# Reading a minibinder's interface with a bacterial deaminase

An aspartate followed by two prolines marks a loop on the target, a bacterial reactive intermediate/imine deaminase. Beside it lies a sheet of mixed hydrophobic and charged residues, and against both sits a 67-residue minibinder. All structures and outcomes here are computed predictions, with nothing measured.

Target: MVAGELVFTSGQIGIDPKTSEMVEGGFEAQAEQVLRNLAAVLEAAGSDMSQVLKTTVFLADMDDFNKMNEIYRRHFKEDPPARSTVQVARLPRNARIEIEAVALVRK

Starting binder: MRPVRVTVRARREGENYRVSIVIEASGRRAETEDVMPAEELEDDIEALRNKARKAGPRMRLAVSIED

A model of the two together, with the target as the first chain:
């Protein structure tokens, strides 16, 4: 969704866009796919990962925080967005991780 | 076109800060709240300042920290 100078993404989960299935391989595979899906949605909306101002990361289990952080850092290197991380009781499709973002439209 | 407004408000809460970030433009608004240590808050603010510098007049950043 684009609103003037901002893009608001829906929460992304680890669904492989080619198969429409949750990726196999556990938390790490889901986190990688979430971040790739996020990048693709931002590009389609005229933005990109470098334009992200804020992310919210939803975890099914906070014990995955360190794994999440390690993978997340590889996708947000320079001037990373402000981040909130929240544990929730359950995510759609029994996902282990969901990320939503607010970004600037790329000029 | 009106700039994107990003407002960071932080209030000290023990050894951490309670931080509110509001991002708004064109009638749309996102607001989050989190609790974080000072180092994380400073890193977030610096990153937002760099993004504001690159965005120029398209983004206005306001930061308020209450110790």
């Amino acid at each position: 969704m684009v609103a003037g100078e901002l893009v608001f993404t829906s929460g992304q989960i680890g669904i492989d866009p080619k198969t429409s299935e949750m990726v196999e391989g556990g938390f790490e595979a889901q986190a990688e796919q979430v971040l790739r899906n996020l990048a693709a949605v931002l590009e389609a909306a005229g933005s990109d990962m470098s334009q992200v101002l804020k992310t919210t990361v939803f975890l099914a289990d906070m014990d995955d925080f360190n794994k999440m952080n390690e993978i997340y850092r590889r996708h947000f290197k320079e001037d990373p967005p402000a981040r909130s991380t929240v544990q929730v009781a359950r995510l759609p499709r029994n996902a282990r991780i969901e990320i939503e973002a607010v970004a600037l439209v790329r000029k | 076109m009106r700039p994107v407004r990003v407002t960071v408000r932080a209030r000290r809460e023990g050894e951490n800060y309670r931080v509110s970030i509001v991002i708004e433009a064109s009638g749309r608004r996102a607001e989050t709240e989190d609790v974080m240590p000072a180092e994380e808050l400073e890193d977030d603010i610096e990153a937002l300042r760099n993004k504001a510098r690159k965005a120029g007049p398209r983004m206005r950043l306001a930061v308020s920290i209450e110790d």

Each step alters the binder and is compared with the reference, the best design so far.

## Step 1: R58K

Problem: Binder loop residue R58 forms a salt bridge with target E5, hydrogen-bonds to the V105 backbone and rests against K107. Can lysine stand in?

Solution: Predicted affinity is about level, and the reference stays. Lysine only grazes target V105, R106 and K107, so arginine's particular bonds seem dispensable when a long, positive side chain remains.

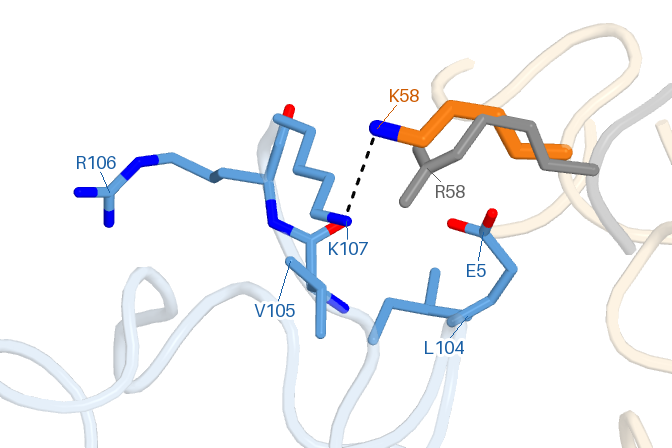
R58K near target E5, V105 and K107, with the old side chain gray, the new one orange and target residues blue. Only one of the repeated predictions is pictured each time, with dashes for its possible hydrogen bonds; the discussion ignores those that don't recur across predictions.

## Step 2: D44I

Problem: D44, in the binder's helix, sits against target A82. What does hydrophobic isoleucine do there?

Solution: It is a poorer predicted binder and is dropped. Isoleucine still meets A82, and binder A47 gains target P80, but a branched, nonpolar group may suit the nearby polar backbone badly.

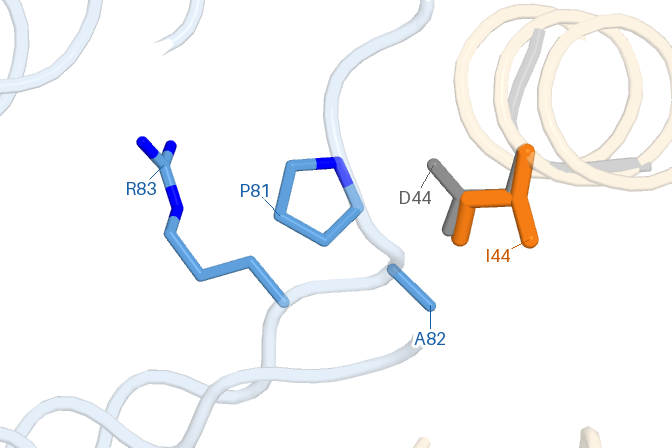
D44I beside target P81, A82 and R83.

## Step 3: D44R

Problem: What if the same aspartate, against target A82, becomes a long, positive arginine?

Solution: Predicted binding is much weaker, so aspartate stays. The binder cannot be placed with confidence, leaving no contacts to read; arginine may simply be too large.

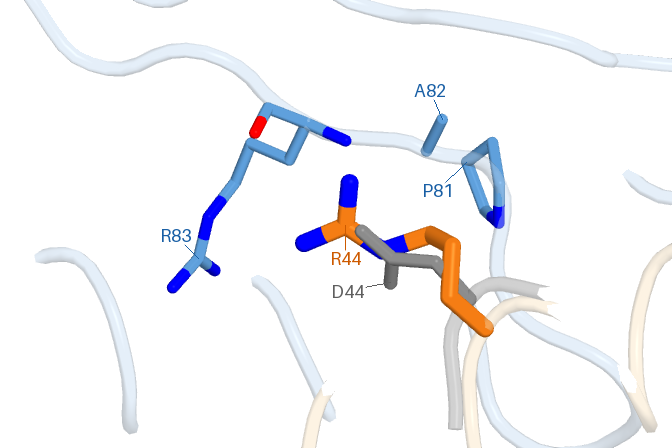
D44R with target P81, A82 and R83.

## Step 4: L48I

Problem: Binder helix residue L48 just brushes target L53. Does its isomer behave differently?

Solution: The variant ranks lower and is discarded. Isoleucine makes no consistent target contact, and its branching near the backbone probably suits a helix less well.

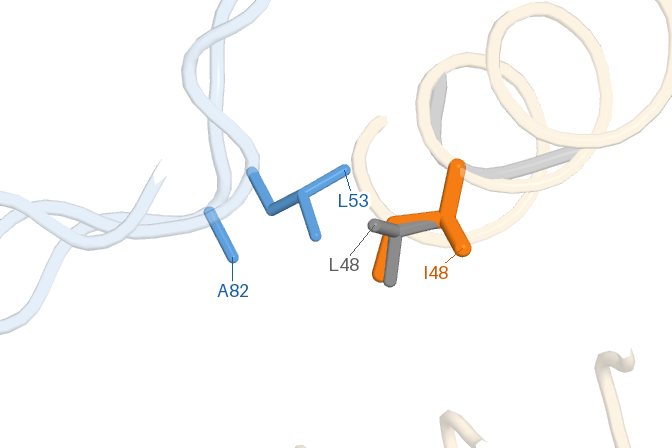
L48I near target L53 and A82.

## Step 5: E42R

Problem: E42, also in the binder's helix, has no lasting contact with the target. Does reversing its charge matter?

Solution: Predicted affinity rises, and E42R enters the reference. Arginine makes no lasting contact either. Binder D34 gains a hydrogen bond to target S84, but that also appeared in step 1 without benefit, so the contacts leave the gain unexplained.

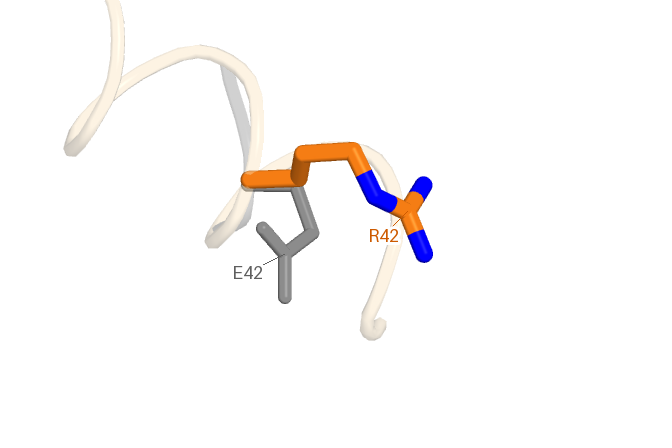
E42R, with no target residue close enough to draw.

## Step 6: V4A

Problem: V4, in the binder's first strand, lies against target E5, L6 and L104. What follows from trimming it to alanine?

Solution: The design comes out ahead in the prediction and becomes the reference. Alanine keeps only L6, but binder I23 settles against target K54, while binder S26 meets target A3 and hydrogen-bonds to the G4 backbone. Less bulk may let neighbouring residues sit closer.

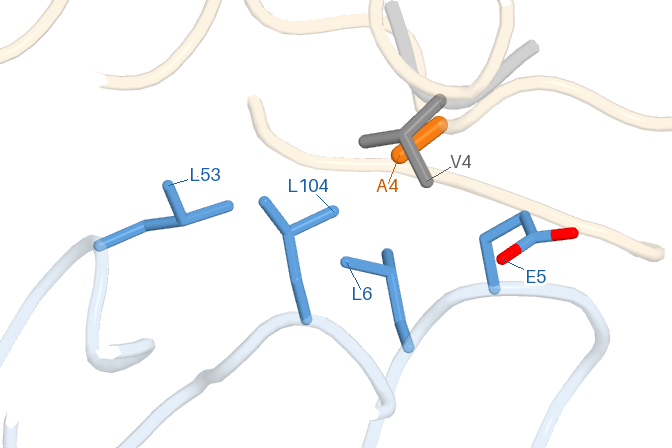
V4A among target E5, L6, L53 and L104.

## Step 7: D44Y

Problem: Binder D44 still rests on target A82. How does an aromatic ring fare?

Solution: Predicted affinity falls sharply, and the reference stands. Tyrosine touches A82, but binder L48 leaves target L53 and binder S26 loses its bond to target G4. The ring plausibly pushes the binder out of position.

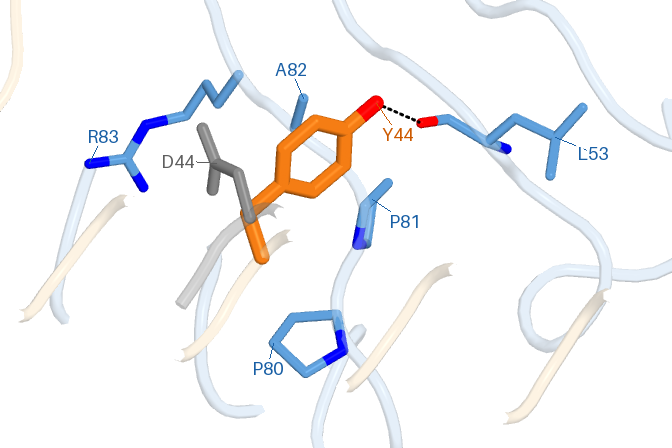
D44Y near target L53 and P80 through R83.

## Step 8: R58S

Problem: Binder R58 engages target E5, K107 and the V105 backbone. What happens with a short serine?

Solution: This is a far poorer predicted binder, so arginine remains. Serine only skims target L104 and K107, and the I23 and S26 contacts gained in step 6 disappear. Since lysine was tolerated, length, positive charge or both probably matter.

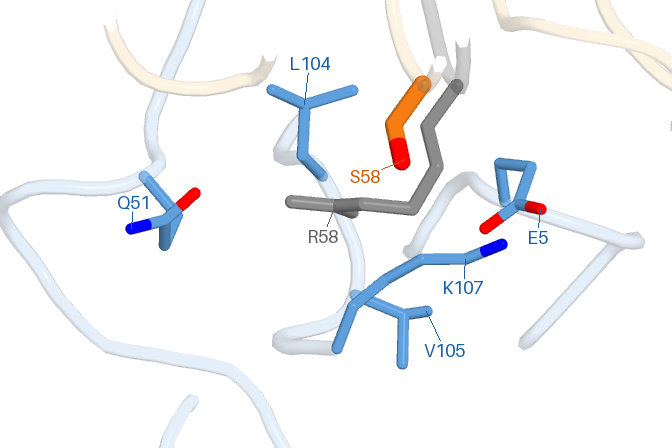
R58S near target E5, L104, V105 and K107.

## Step 9: I23V

Problem: I23, in the binder's second strand, contacts target L6, L53, K54 and V102. Does one carbon fewer make a difference?

Solution: Valine comes out behind in the prediction and is not kept. It loses L53, while binder T32 takes over from D34 in hydrogen-bonding to target S84, and D34 bonds to the T85 backbone. Valine likely underfills this hydrophobic patch.

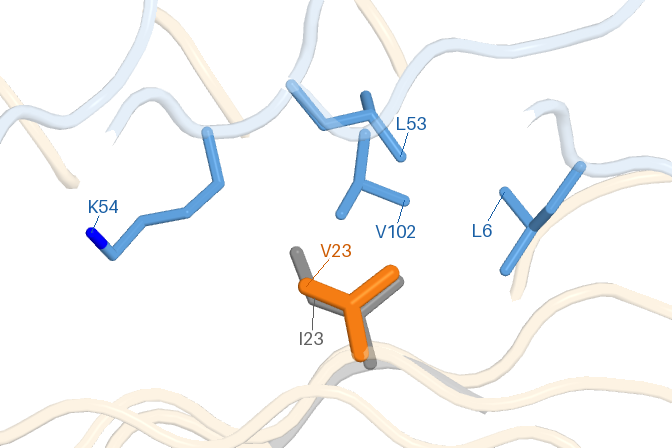
I23V facing target L6, L53, K54 and V102.

## Step 10: M1S

Problem: The binder's first residue, M1, has no persistent target contact. What does serine change?

Solution: Predicted binding is stronger, and M1S is carried forward. Serine only brushes target E5, too little to explain the gain, though a small polar residue may suit an exposed end.

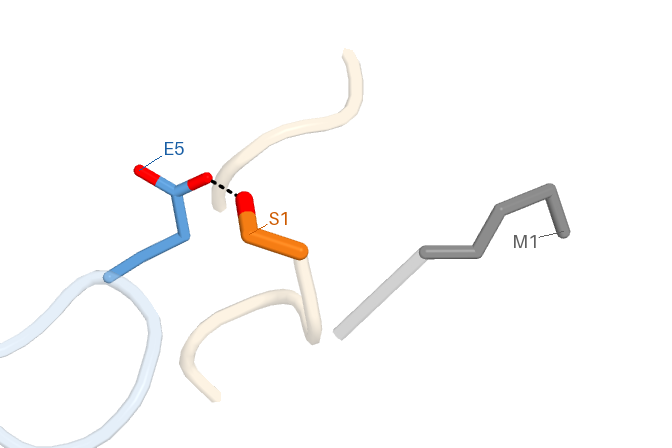
M1S near target E5, with the old binder laid onto the new pose.

## Step 11: R29V

Problem: R29, in the binder's third strand, grazes target F8. How does valine compare?

Solution: The two rank about equally, so the reference holds. Valine grazes F8 too, suggesting that this side chain contributes little.

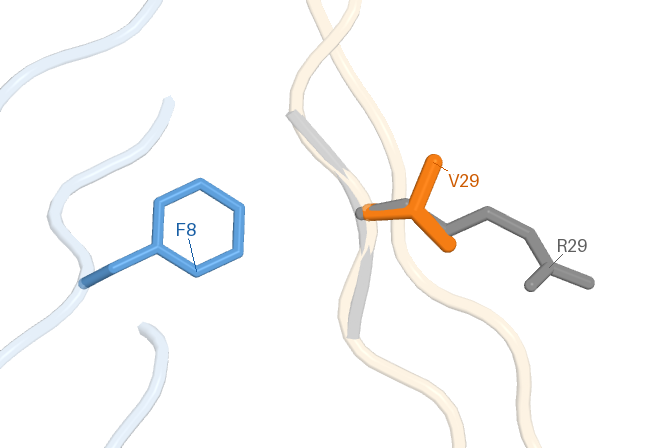
R29V near target F8.

## Step 12: V6L

Problem: Binder V6, in the first strand, lightly touches target L53. What does the longer leucine do?

Solution: It ranks far lower and is set aside. Leucine does press on L53, but binder I23 loses target L6 and L53, and binder D34 loses its bond to target S84. The added bulk seems to crowd its neighbours.

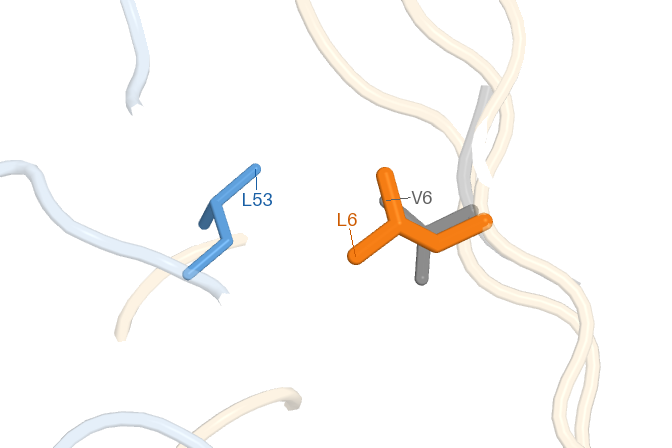
V6L beside target L53.

## Step 13: A30Y/R58M

Problem: Binder A30, in the third strand, rests on target F8, while R58 engages target E5, V105 and K107. How do tyrosine and methionine fare together?

Solution: Predicted affinity falls, and neither is kept. Tyrosine adds target K54 and V102 and a hydrogen bond to T56, while binder I23 loses K54. Methionine stays against E5 and K107 without arginine's polar bonds. Crowding or lost charge could be responsible; the pair cannot tell us which.

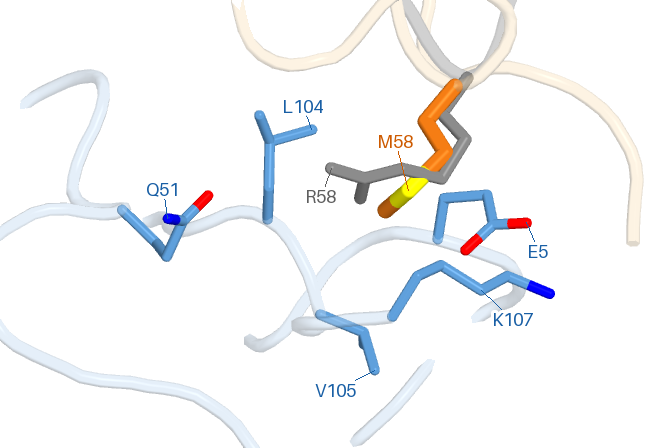
R58M near target E5, V105 and K107.

## Step 14: I21A

Problem: I21, in the binder's second strand, lies against target K54. What happens with alanine?

Solution: The variant falls far behind in the prediction, and isoleucine stays. No reliable complex emerges. Isoleucine probably covers the hydrocarbon stem of that lysine, and may also support the binder's fold.

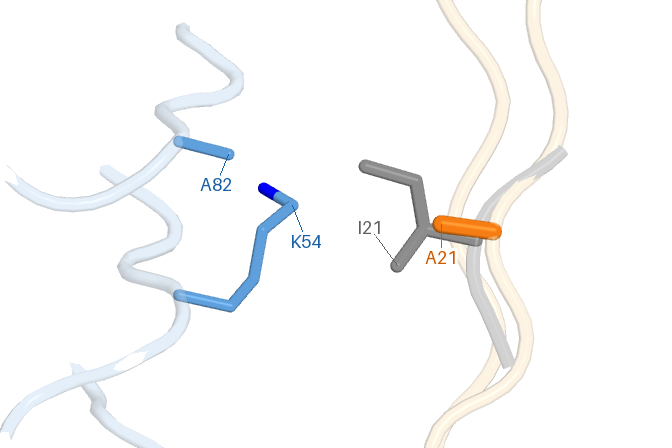
I21A near target K54 and A82.

## Step 15: L48Q/M59R

Problem: Binder L48 now lies on target L53, and M59, in the fourth strand, meets L53 and L104. What if both turn polar?

Solution: Predicted binding weakens greatly, and both are dropped. The binder's placement becomes uncertain. Polar groups against leucines are a likely cause, though neither substitution is tested alone.

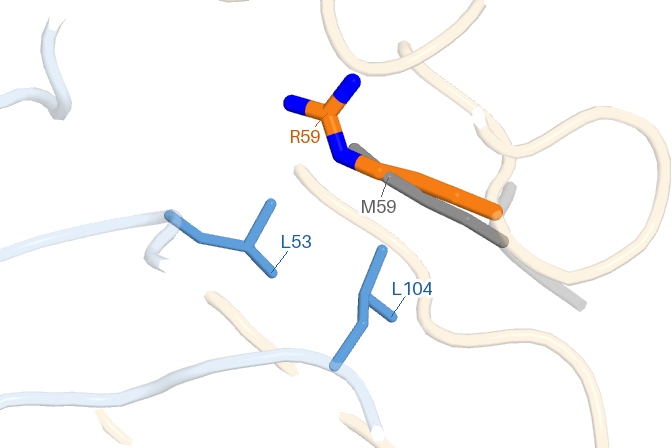
M59R near target L53 and L104.

## Step 16: R29N

Problem: Binder R29 has only its glancing contact with target F8. Does a small amide alter anything?

Solution: Predicted affinity hardly moves, and the reference is unchanged. Asparagine skims F8 as arginine and valine do, so this position appears permissive.

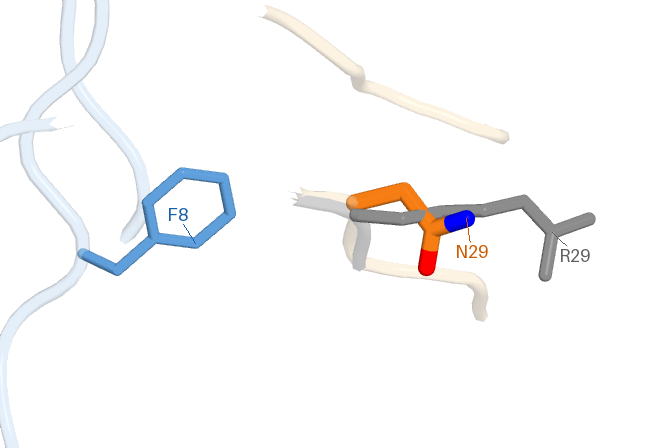
R29N near target F8.

## Step 17: A47Y

Problem: A47, in the binder's helix, sits against target D79. What does tyrosine bring?

Solution: The design ranks much lower, so alanine stays. Tyrosine contacts target L53, D79, P80 and P81 and hydrogen-bonds to the V52 backbone. Yet binder N50 loses its bond to D79, and binder D34 leaves target S84. The ring apparently makes its contacts at the expense of the overall fit.

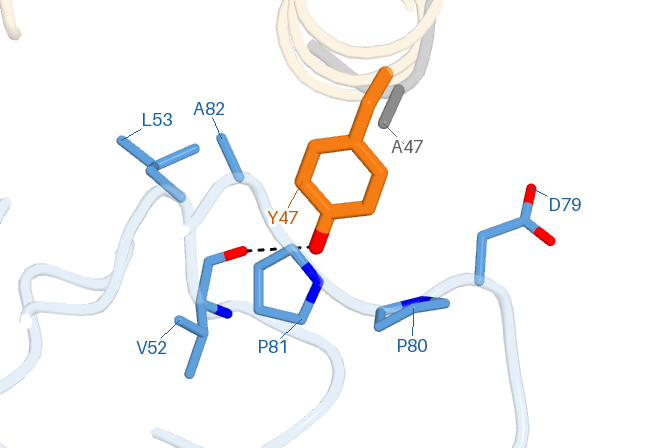
A47Y among target V52, L53 and D79 through A82.

## Step 18: S26A/D44N

Problem: Binder loop residue S26 touches target A3, and D44 touches target A82. What do alanine and asparagine do together?

Solution: The pair makes a better predicted binder and becomes the reference. Both keep those contacts, and asparagine adds a hydrogen bond to the target R83 backbone. Binder L48 reaches target A82, K51 forms a salt bridge with D79, and R58 meets L104, although I23 loses L6 and L53 and D34 loses its S84 bond. Asparagine keeps aspartate's size and can donate hydrogen bonds, which may help, but neither substitution can be credited alone.

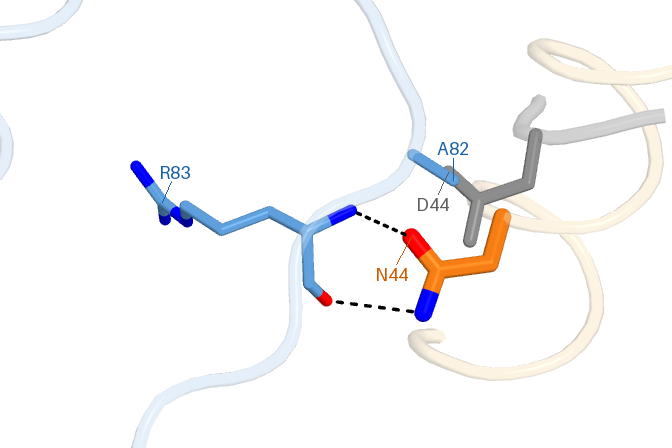
D44N beside target A82 and R83.

## The resulting design

The best design carries M1S/V4A/S26A/E42R/D44N. Its interface is modelled with confidence, and its predicted binding is far stronger than the starting binder's.

Final binder: SRPARVTVRARREGENYRVSIVIEAAGRRAETEDVMPAEELRDNIEALRNKARKAGPRMRLAVSIED

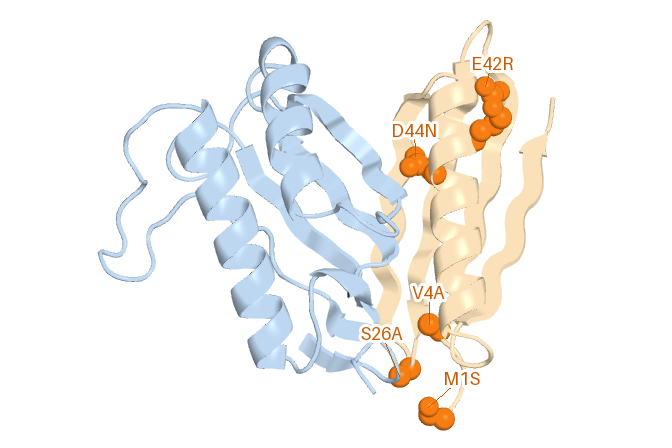
The final complex, with the target pale blue, the binder pale orange and side chains that differ from the start as orange spheres.

## What does this target want from a binder?

The predictions favor well-fitted hydrophobic side chains over target L6, L53, V102 and the stem of K54. On the binder, that means isoleucine at 21 and 23, leucine at 48 and probably methionine at 59, with alanine at 4 and valine at 6 leaving them room.

Along the target's D79 to R83 stretch, they favor compact residues in the binder's helix: alanine at 47 and a small polar side chain at 44. In the final model, the binder's K51 and K54 form salt bridges with target D79, and K51 also bonds to the target backbone, though neither lysine is varied here. Near target E5, binder position 58 does best with arginine or lysine, while position 29 tolerates varied chemistry.

The predictions argue against extra bulk at binder positions 6, 44 and 47, shorter side chains at 21, 23 and 58, and making 48 and 59 polar together. A larger residue can gain contacts of its own while costing its neighbours theirs, so judge each substitution by the whole interface.